# Mutating a minibinder against a Chloroflexota SHS2 domain-containing protein

A tyrosine on a β-strand is the landmark of this site on an SHS2 domain-containing protein from Chloroflexota. An 81-residue minibinder rests its second helix against that ring, while its first helix lies along a neighbouring helical surface.

Target sequence: MPELTVPFEEIPHTADWAIRAYGRTLPELFAHAALGMYSLLTDLETVPEAERREALVEAASPEGLLVAWLNELVYLTEREGLAFKRFEILELHLPDPEDPESIGRLRAAAYGGRPESVRKYIKAVTYHNVAIRQEDGLYVVELVFDV

Starting binder: GDDDDDDDDDDDNRIYAMFNSLFKLAENTEDPALAISFYYSIKHYVKKKIDDGDDGDDEVIKKLKELQKKAEALYEKYKDQ

Folding the sequences together gives this model.
């Protein structure tokens, strides 16, 4: 364990906002992570399901796919002013462990609309220390947001 | 009452709003996967706040515990489906 160089006293910025999401499958975990992220941003009950957007991301790991997808959603929210409250994982192809050149792919649809109000905008989903684990037969991930 | 919105206290009120929003969604959609996930998430959060010793606001912990009990009831109804 690295010792405590606490060189970040001047930058106590991160780790204020985190969620812990669970899923019985990886697609469920991904959808619940996205849902948790948007519940920080707005009251989901007020978000209409008037708009649909698709995203396609690639990465070398399941964690990479998740973080890339969530950041793509953050980008869509910033660019189009939409919040999403329902998600469908359309395709999830993990990298082939027998092929070191294999790249994973995730295609997903997000459903939502313009929120009535925003509690807090999210700037990014951080990449560091993201790990998908299994506990009690459930996939679990902790995510930290930059706000 | 329980429909009281406490004053915006920094992070604690924001976290309660997040959990409350997710709970209402799980309840309205009747989605077993979401109900199970939500219960595990709020249970973990409440336990961590208690284990870390004092929080800054006992009233928010009490509200979170009430929500956790509602989530447990929903989880129990859906975990076998």
């Amino acid at each position: 364990m690295p010792e405590l160089t606490v060189p970040f006293e001047e930058i106590p910025h991160t780790a204020d906002w985190a969620i812990r999401a669970y899923g019985r499958t990886l697609p469920e975990l991904f959808a619940h992570a996205a849902l948790g992220m948007y519940s920080l941003l707005t009251d989901l009950e007020t978000v209409p399901e008037a708009e649909r957007r698709e995203a396609l991301v690639e990465a070398a790991s399941p964690e990479g796919l998740l973080v890339a997808w969530l950041n793509e959603l953050v980008y869509l929210t910033e660019r189009e002013g939409l919040a999403f409250k329902r998600f469908e994982i359309l395709e999830l192809h993990l990298p082939d462990p027998e092929d070191p050149e294999s790249i994973g792919r995730l295609r997903a649809a997000a459903y939502g609309g313009r929120p009535e109000s925003v509690r807090k905008y999210i700037k990014a989903v951080t990449y560091h220390n993201v790990a998908i684990r299994q506990e009690d037969g459930l996939y679990v991930v902790e995510l930290v947001f930059d706000v | 009452g329980d429909d009281d919105d406490d004053d915006d206290d920094d992070d604690d009120n924001r976290i309660y709003a997040m959990f409350n929003s997710l709970f209402k969604l799980a309840e309205n959609t009747e989605d077993p996967a979401l109900a199970i996930s939500f219960y595990y998430s709020i249970k973990h959060y409440v336990k961590k706040k208690i284990d870390d010793g004092d929080d800054g606001d006992d009233e928010v912990i009490k509200k979170l515990k009430e929500l956790q009990k509602k989530a447990e009831a929903l989880y129990e109804k859906y975990k076998d489906q």

All structures here are computer models, and all effects on binding are predicted from them rather than measured. Each mutant is built on the best design so far, the reference, and compared with it.

## L25K

Binder Leu25, in helix 1, rests against target Leu35. My guess from the model is that L25K weakens binding. No reliable pose emerges, plausibly because a charged amine suits this greasy patch poorly.

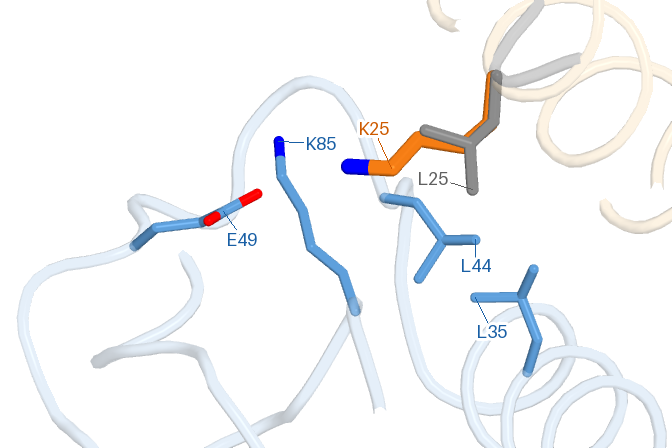
L25K overlaid on the reference pose near target Leu35 and Lys85, with the old side chain gray, the new one orange and target residues blue. Each close-up shows one of several predicted models, with close polar atoms joined by dashes; a bond that most other predictions lack is treated as absent in the text.

## A17R and L25Y

In helix 1, Ala17 grazes target Arg119, and Leu25 meets target Leu35. From what the model says, the pair likely has no real effect on binding, so the reference stays. Tyr25 reaches target Leu35, Leu44 and Lys85, hydrogen-bonding to the Lys85 backbone. Arg17, however, lies near the like-charged Arg119, which may cancel any benefit.

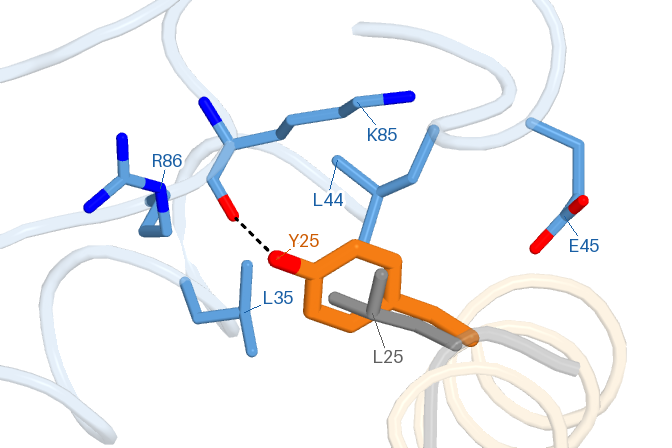
L25Y among target Leu35, Leu44 and Lys85.

## Y40L and H44N

In helix 2, Tyr40 lies against target Tyr22 and Leu138, while His44 touches and hydrogen-bonds to target Arg20. The predicted result is a regression from the reference. The placement is uncertain, but the smaller side chains may cover the strands less well.

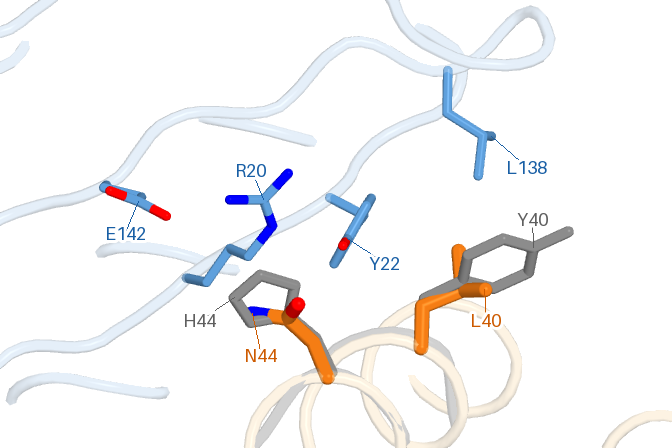
Y40L and H44N overlaid on the reference pose near target Arg20, Tyr22 and Leu138.

## A17W and S41E

Binder Ala17 sits at the fringe by target Arg119. Ser41, in helix 2, touches target Tyr22 and hydrogen-bonds to the Arg20 backbone. Under these mutations, predicted affinity goes down. The model finds no dependable arrangement; the cause could be tryptophan's bulk or a carboxylate pressed against the strand.

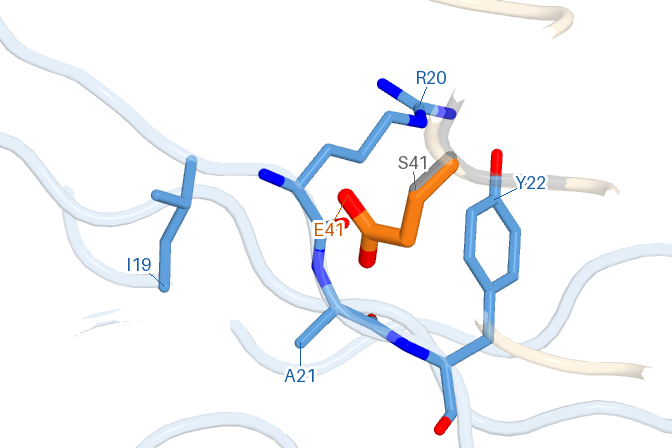
S41E overlaid on the reference pose beside target Arg20 and Tyr22.

## S21L and H44W

Ser21, in helix 1, hydrogen-bonds to the backbone of target Leu44, and binder His44 engages target Arg20. This mutant is expected to bind more weakly than the reference. Its docking is unresolved, though I suspect crowding or lost hydrogen bonds.

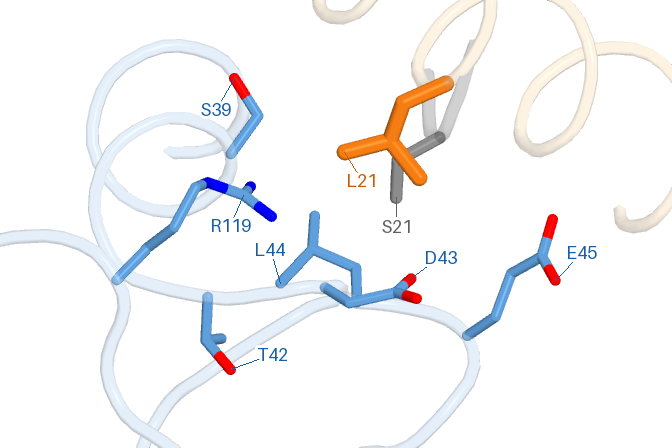
S21L near target Ser39, Asp43 and Leu44.

## S41M

Binder Ser41 offers its hydroxyl to the target's Arg20 backbone, beside Tyr22. Relative to the reference, S41M greatly strengthens the modelled association, and it is carried forward. Methionine gives up the hydrogen bond and keeps the Tyr22 contact. A flexible, nonpolar chain probably fits the ring better and is cheaper to bury than a hydroxyl.

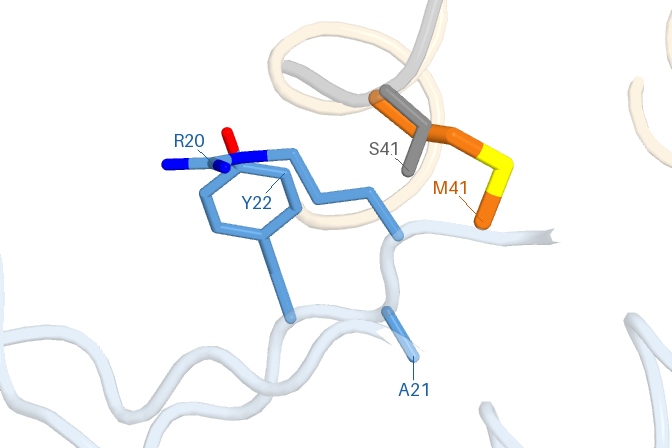
S41M beside target Arg20, Ala21 and Tyr22.

## R14I and S37L

Arg14, in helix 1, now leans on target Arg119, close to the like-charged Lys120. Ser37, in helix 2, nestles against target Tyr22 and His32, hydrogen-bonding to the former's backbone and the latter's ring. My guess from the prediction is that this pair weakens binding severely. No convincing pose remains. Leucine may overfill the serine's polar niche, although R14I could contribute.

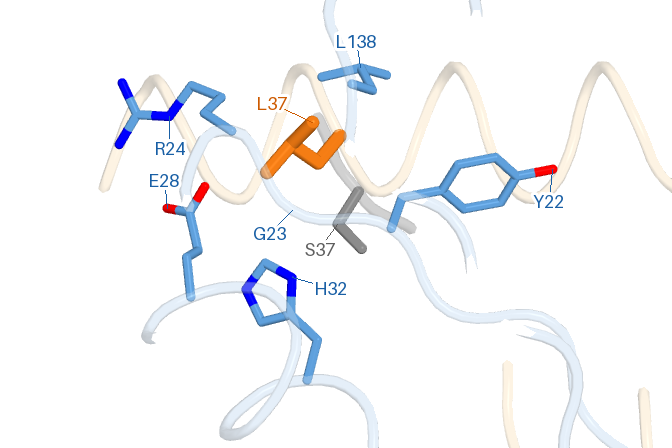
S37L among target Tyr22, Glu28 and His32.

## S37A and M41F

Binder Ser37 bridges target Tyr22 and His32, and binder Met41 touches that same tyrosine. According to the model, the pair likely diminishes binding. Ala37 keeps both neighbours but loses the hydrogen bonds, while Phe41 spreads over target Ile19, Arg20 and Tyr22. Either the extra packing fails to repay those bonds, or the rigid ring may fit less well than methionine.

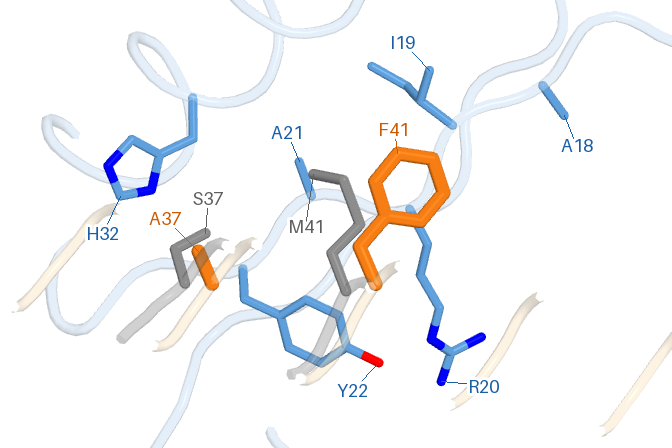
S37A and M41F with target Ile19, Arg20, Tyr22 and His32.

## I15L and K24V

In helix 1, Ile15 has no consistent partner, and Lys24 lies against target Glu45. The computed verdict is a large step back from the reference. With no trustworthy pose, the contacts cannot explain it, though removing a positive charge beside Glu45 is a candidate.

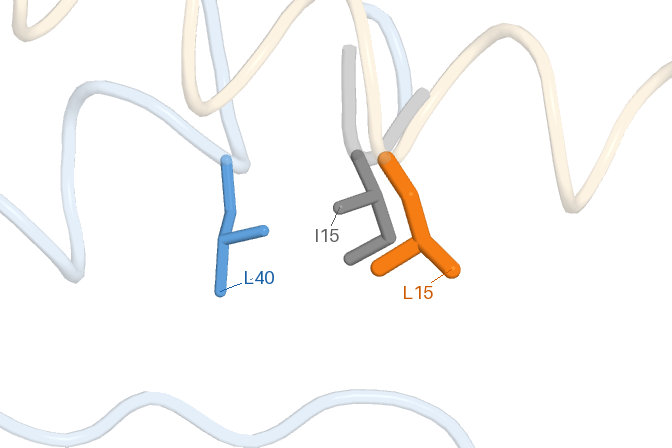
I15L overlaid on the reference pose near target Leu40.

## R14P and K24D

Binder Arg14 and Lys24 contact target Arg119 and Glu45, respectively. With this pair, predicted affinity drops steeply, and the binder has no well-defined placement. Proline may disturb helix 1, and aspartate could repel Glu45.

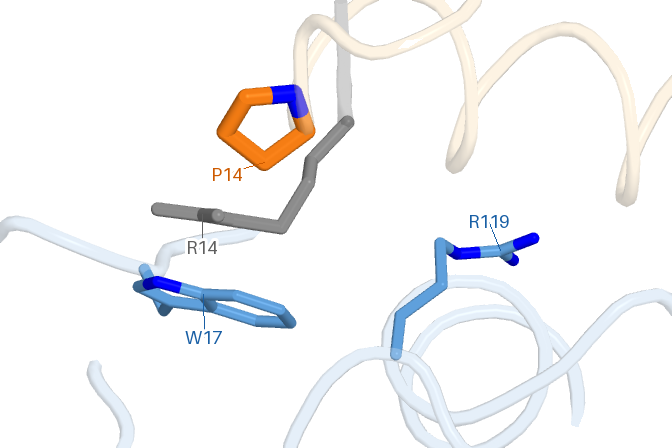
R14P overlaid on the reference pose near target Trp17 and Arg119.

## L34F and H44N

In helix 2, Leu34 meets target Leu35, and His44 rests on target Arg20. This mutant is expected to show much weaker binding than the reference. Its geometry is uncertain. Phenylalanine may be too bulky, and H44N has again accompanied a loss, but neither is tested alone.

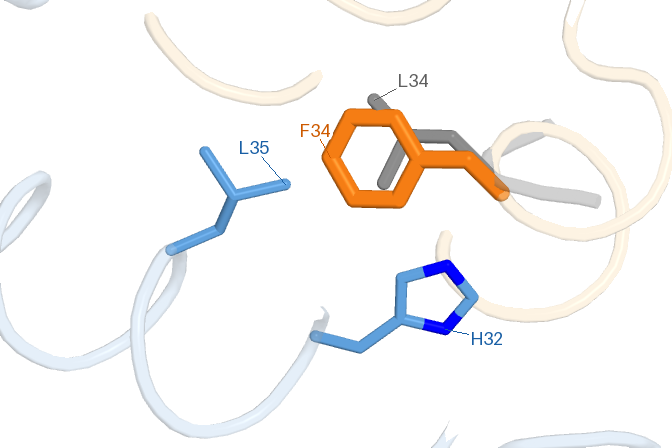
L34F overlaid on the reference pose beside target His32 and Leu35.

## M18Y and Y40F

Met18, in helix 1, covers target Ser39 and Leu40; binder Tyr40 covers target Tyr22 and Leu138. Relative to the reference, these mutations greatly weaken the computed association. Yet Tyr18 adds target Ile19 and Gly36, its backbone hydrogen-bonds to Ser39, and Phe40 keeps the old partners. The contacts do not explain this loss.

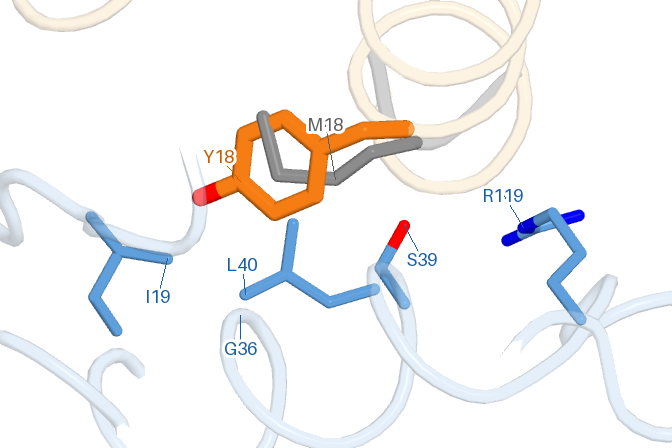
M18Y among target Ile19, Gly36, Ser39 and Leu40.

## D11R and A33G

Asp11, in helix 1, sits near another acid, target Asp16. Ala33, in helix 2, touches target Glu28. My reading of the model is that the pair strengthens binding, and both mutations enter the reference.

Arg11 forms a salt bridge with Asp16, while Gly33 only skims the surface. Binder Ile36 also picks up target Leu138, and binder Tyr40 reaches target Asp136. Turning repulsion into attraction is the natural explanation, but glycine may also let helix 2 settle differently.

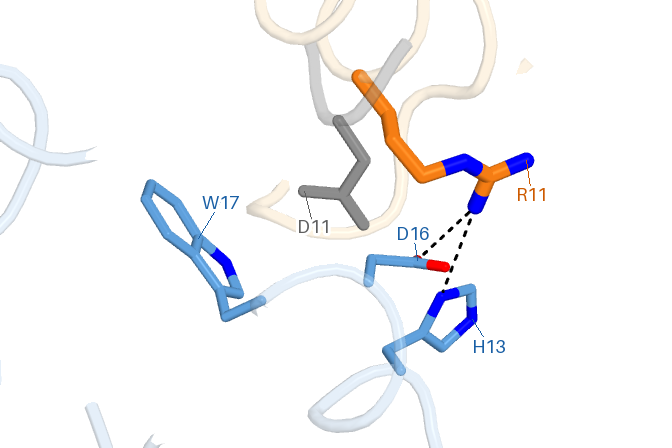
D11R beside target His13, Asp16 and Trp17.

## Y40L

Binder Tyr40 now spans target Tyr22, Asp136 and Leu138. From what the model says, Y40L likely diminishes binding sharply. Leucine retains only Tyr22, and binder Ile36 loses target Leu138 as well. This single mutation suggests that the patch needs the reach of a broad aromatic side chain.

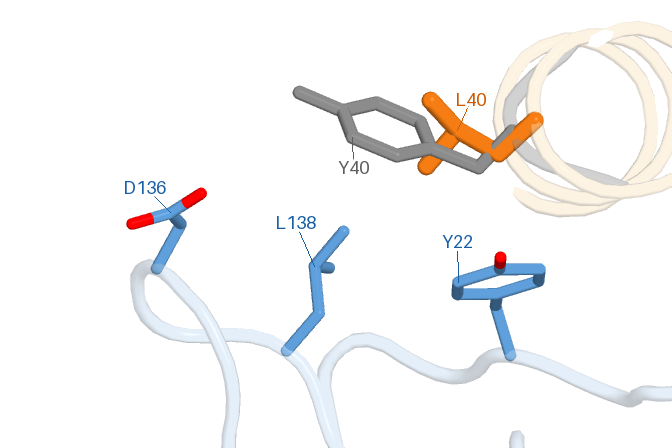
Y40L with target Tyr22, Asp136 and Leu138.

## M41N

In the current reference, binder Met41 lies across target Arg20 and Tyr22. The prediction for M41N is a regression. Asparagine touches Tyr22 and restores the hydrogen bond that serine made to the Arg20 backbone. Nonpolar packing appears to be worth more here than that bond.

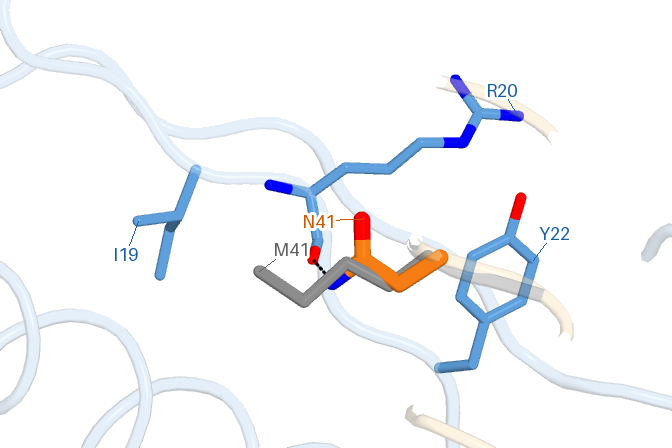
M41N beside target Ile19, Arg20 and Tyr22.

## I15R and L22I

In helix 1, Ile15 just brushes target Asp16, and Leu22 contacts target Leu35 and Ser39. Under these mutations, predicted affinity goes up, and both are kept.

Arg15 hydrogen-bonds to the backbone of target Asp16 and Ala18. Ile22 holds only Ser39, and binder Ser21 trades its hydrogen bond to target Leu44 for simple packing. The new backbone bonds are the likelier source of the gain, though neither mutation is isolated.

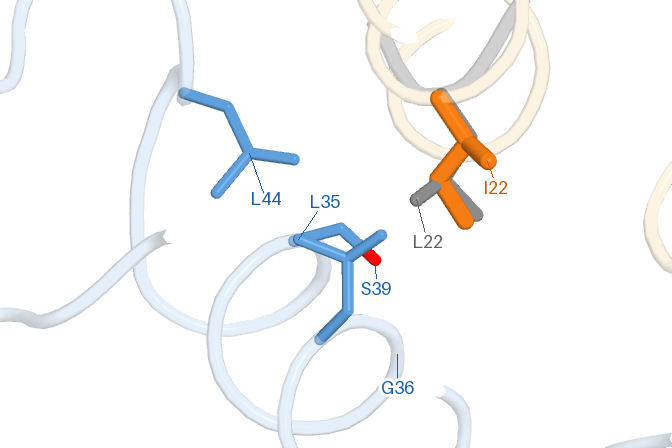
L22I near target Leu35, Gly36, Ser39 and Leu44.

## D11R, I15R, L22I, A33G and S41M together

The best design carries these five mutations. It is predicted to bind far better than the starting binder, and its interface is modelled with confidence.

Final binder: GDDDDDDDDDRDNRRYAMFNSIFKLAENTEDPGLAISFYYMIKHYVKKKIDDGDDGDDEVIKKLKELQKKAEALYEKYKDQ

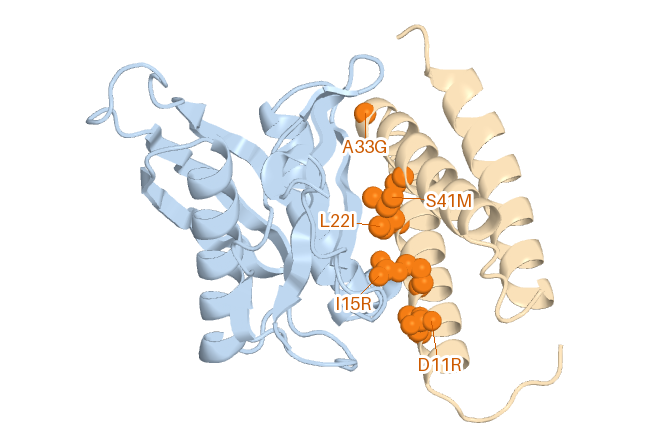
The final complex, with the target pale blue, the binder pale orange and the side chains that differ from the start as orange spheres.

## What this target wants

On binder helix 2, the predictions favor a close fit around target Tyr22: a small hydrogen-bonding serine at 37, tyrosine at 40 and flexible, nonpolar methionine at 41. The evidence is cleanest at 40 and 41, where mutations are tested singly. Binder Leu34 and His44 flank this core, against target Leu35 and Arg20.

On helix 1, they favor arginines at 11 and 15, addressing the charge of target Asp16 and the nearby backbone; binder Arg14 also ends up in a salt bridge with Asp16. Nonpolar side chains at 18, 22 and 25 cover the target helix from Leu35 to Leu40, while binder Ser21 and Lys24 meet target Leu44 and Glu45.

The predictions argue against lysine at binder position 25, leucine at 40 and small polar residues at 41. Less certainly, because the mutations come in pairs, they discourage extra bulk at 18, 21, 34 or 37, and replacing Arg14, Lys24 or His44. Extra contacts alone do not guarantee better predicted binding.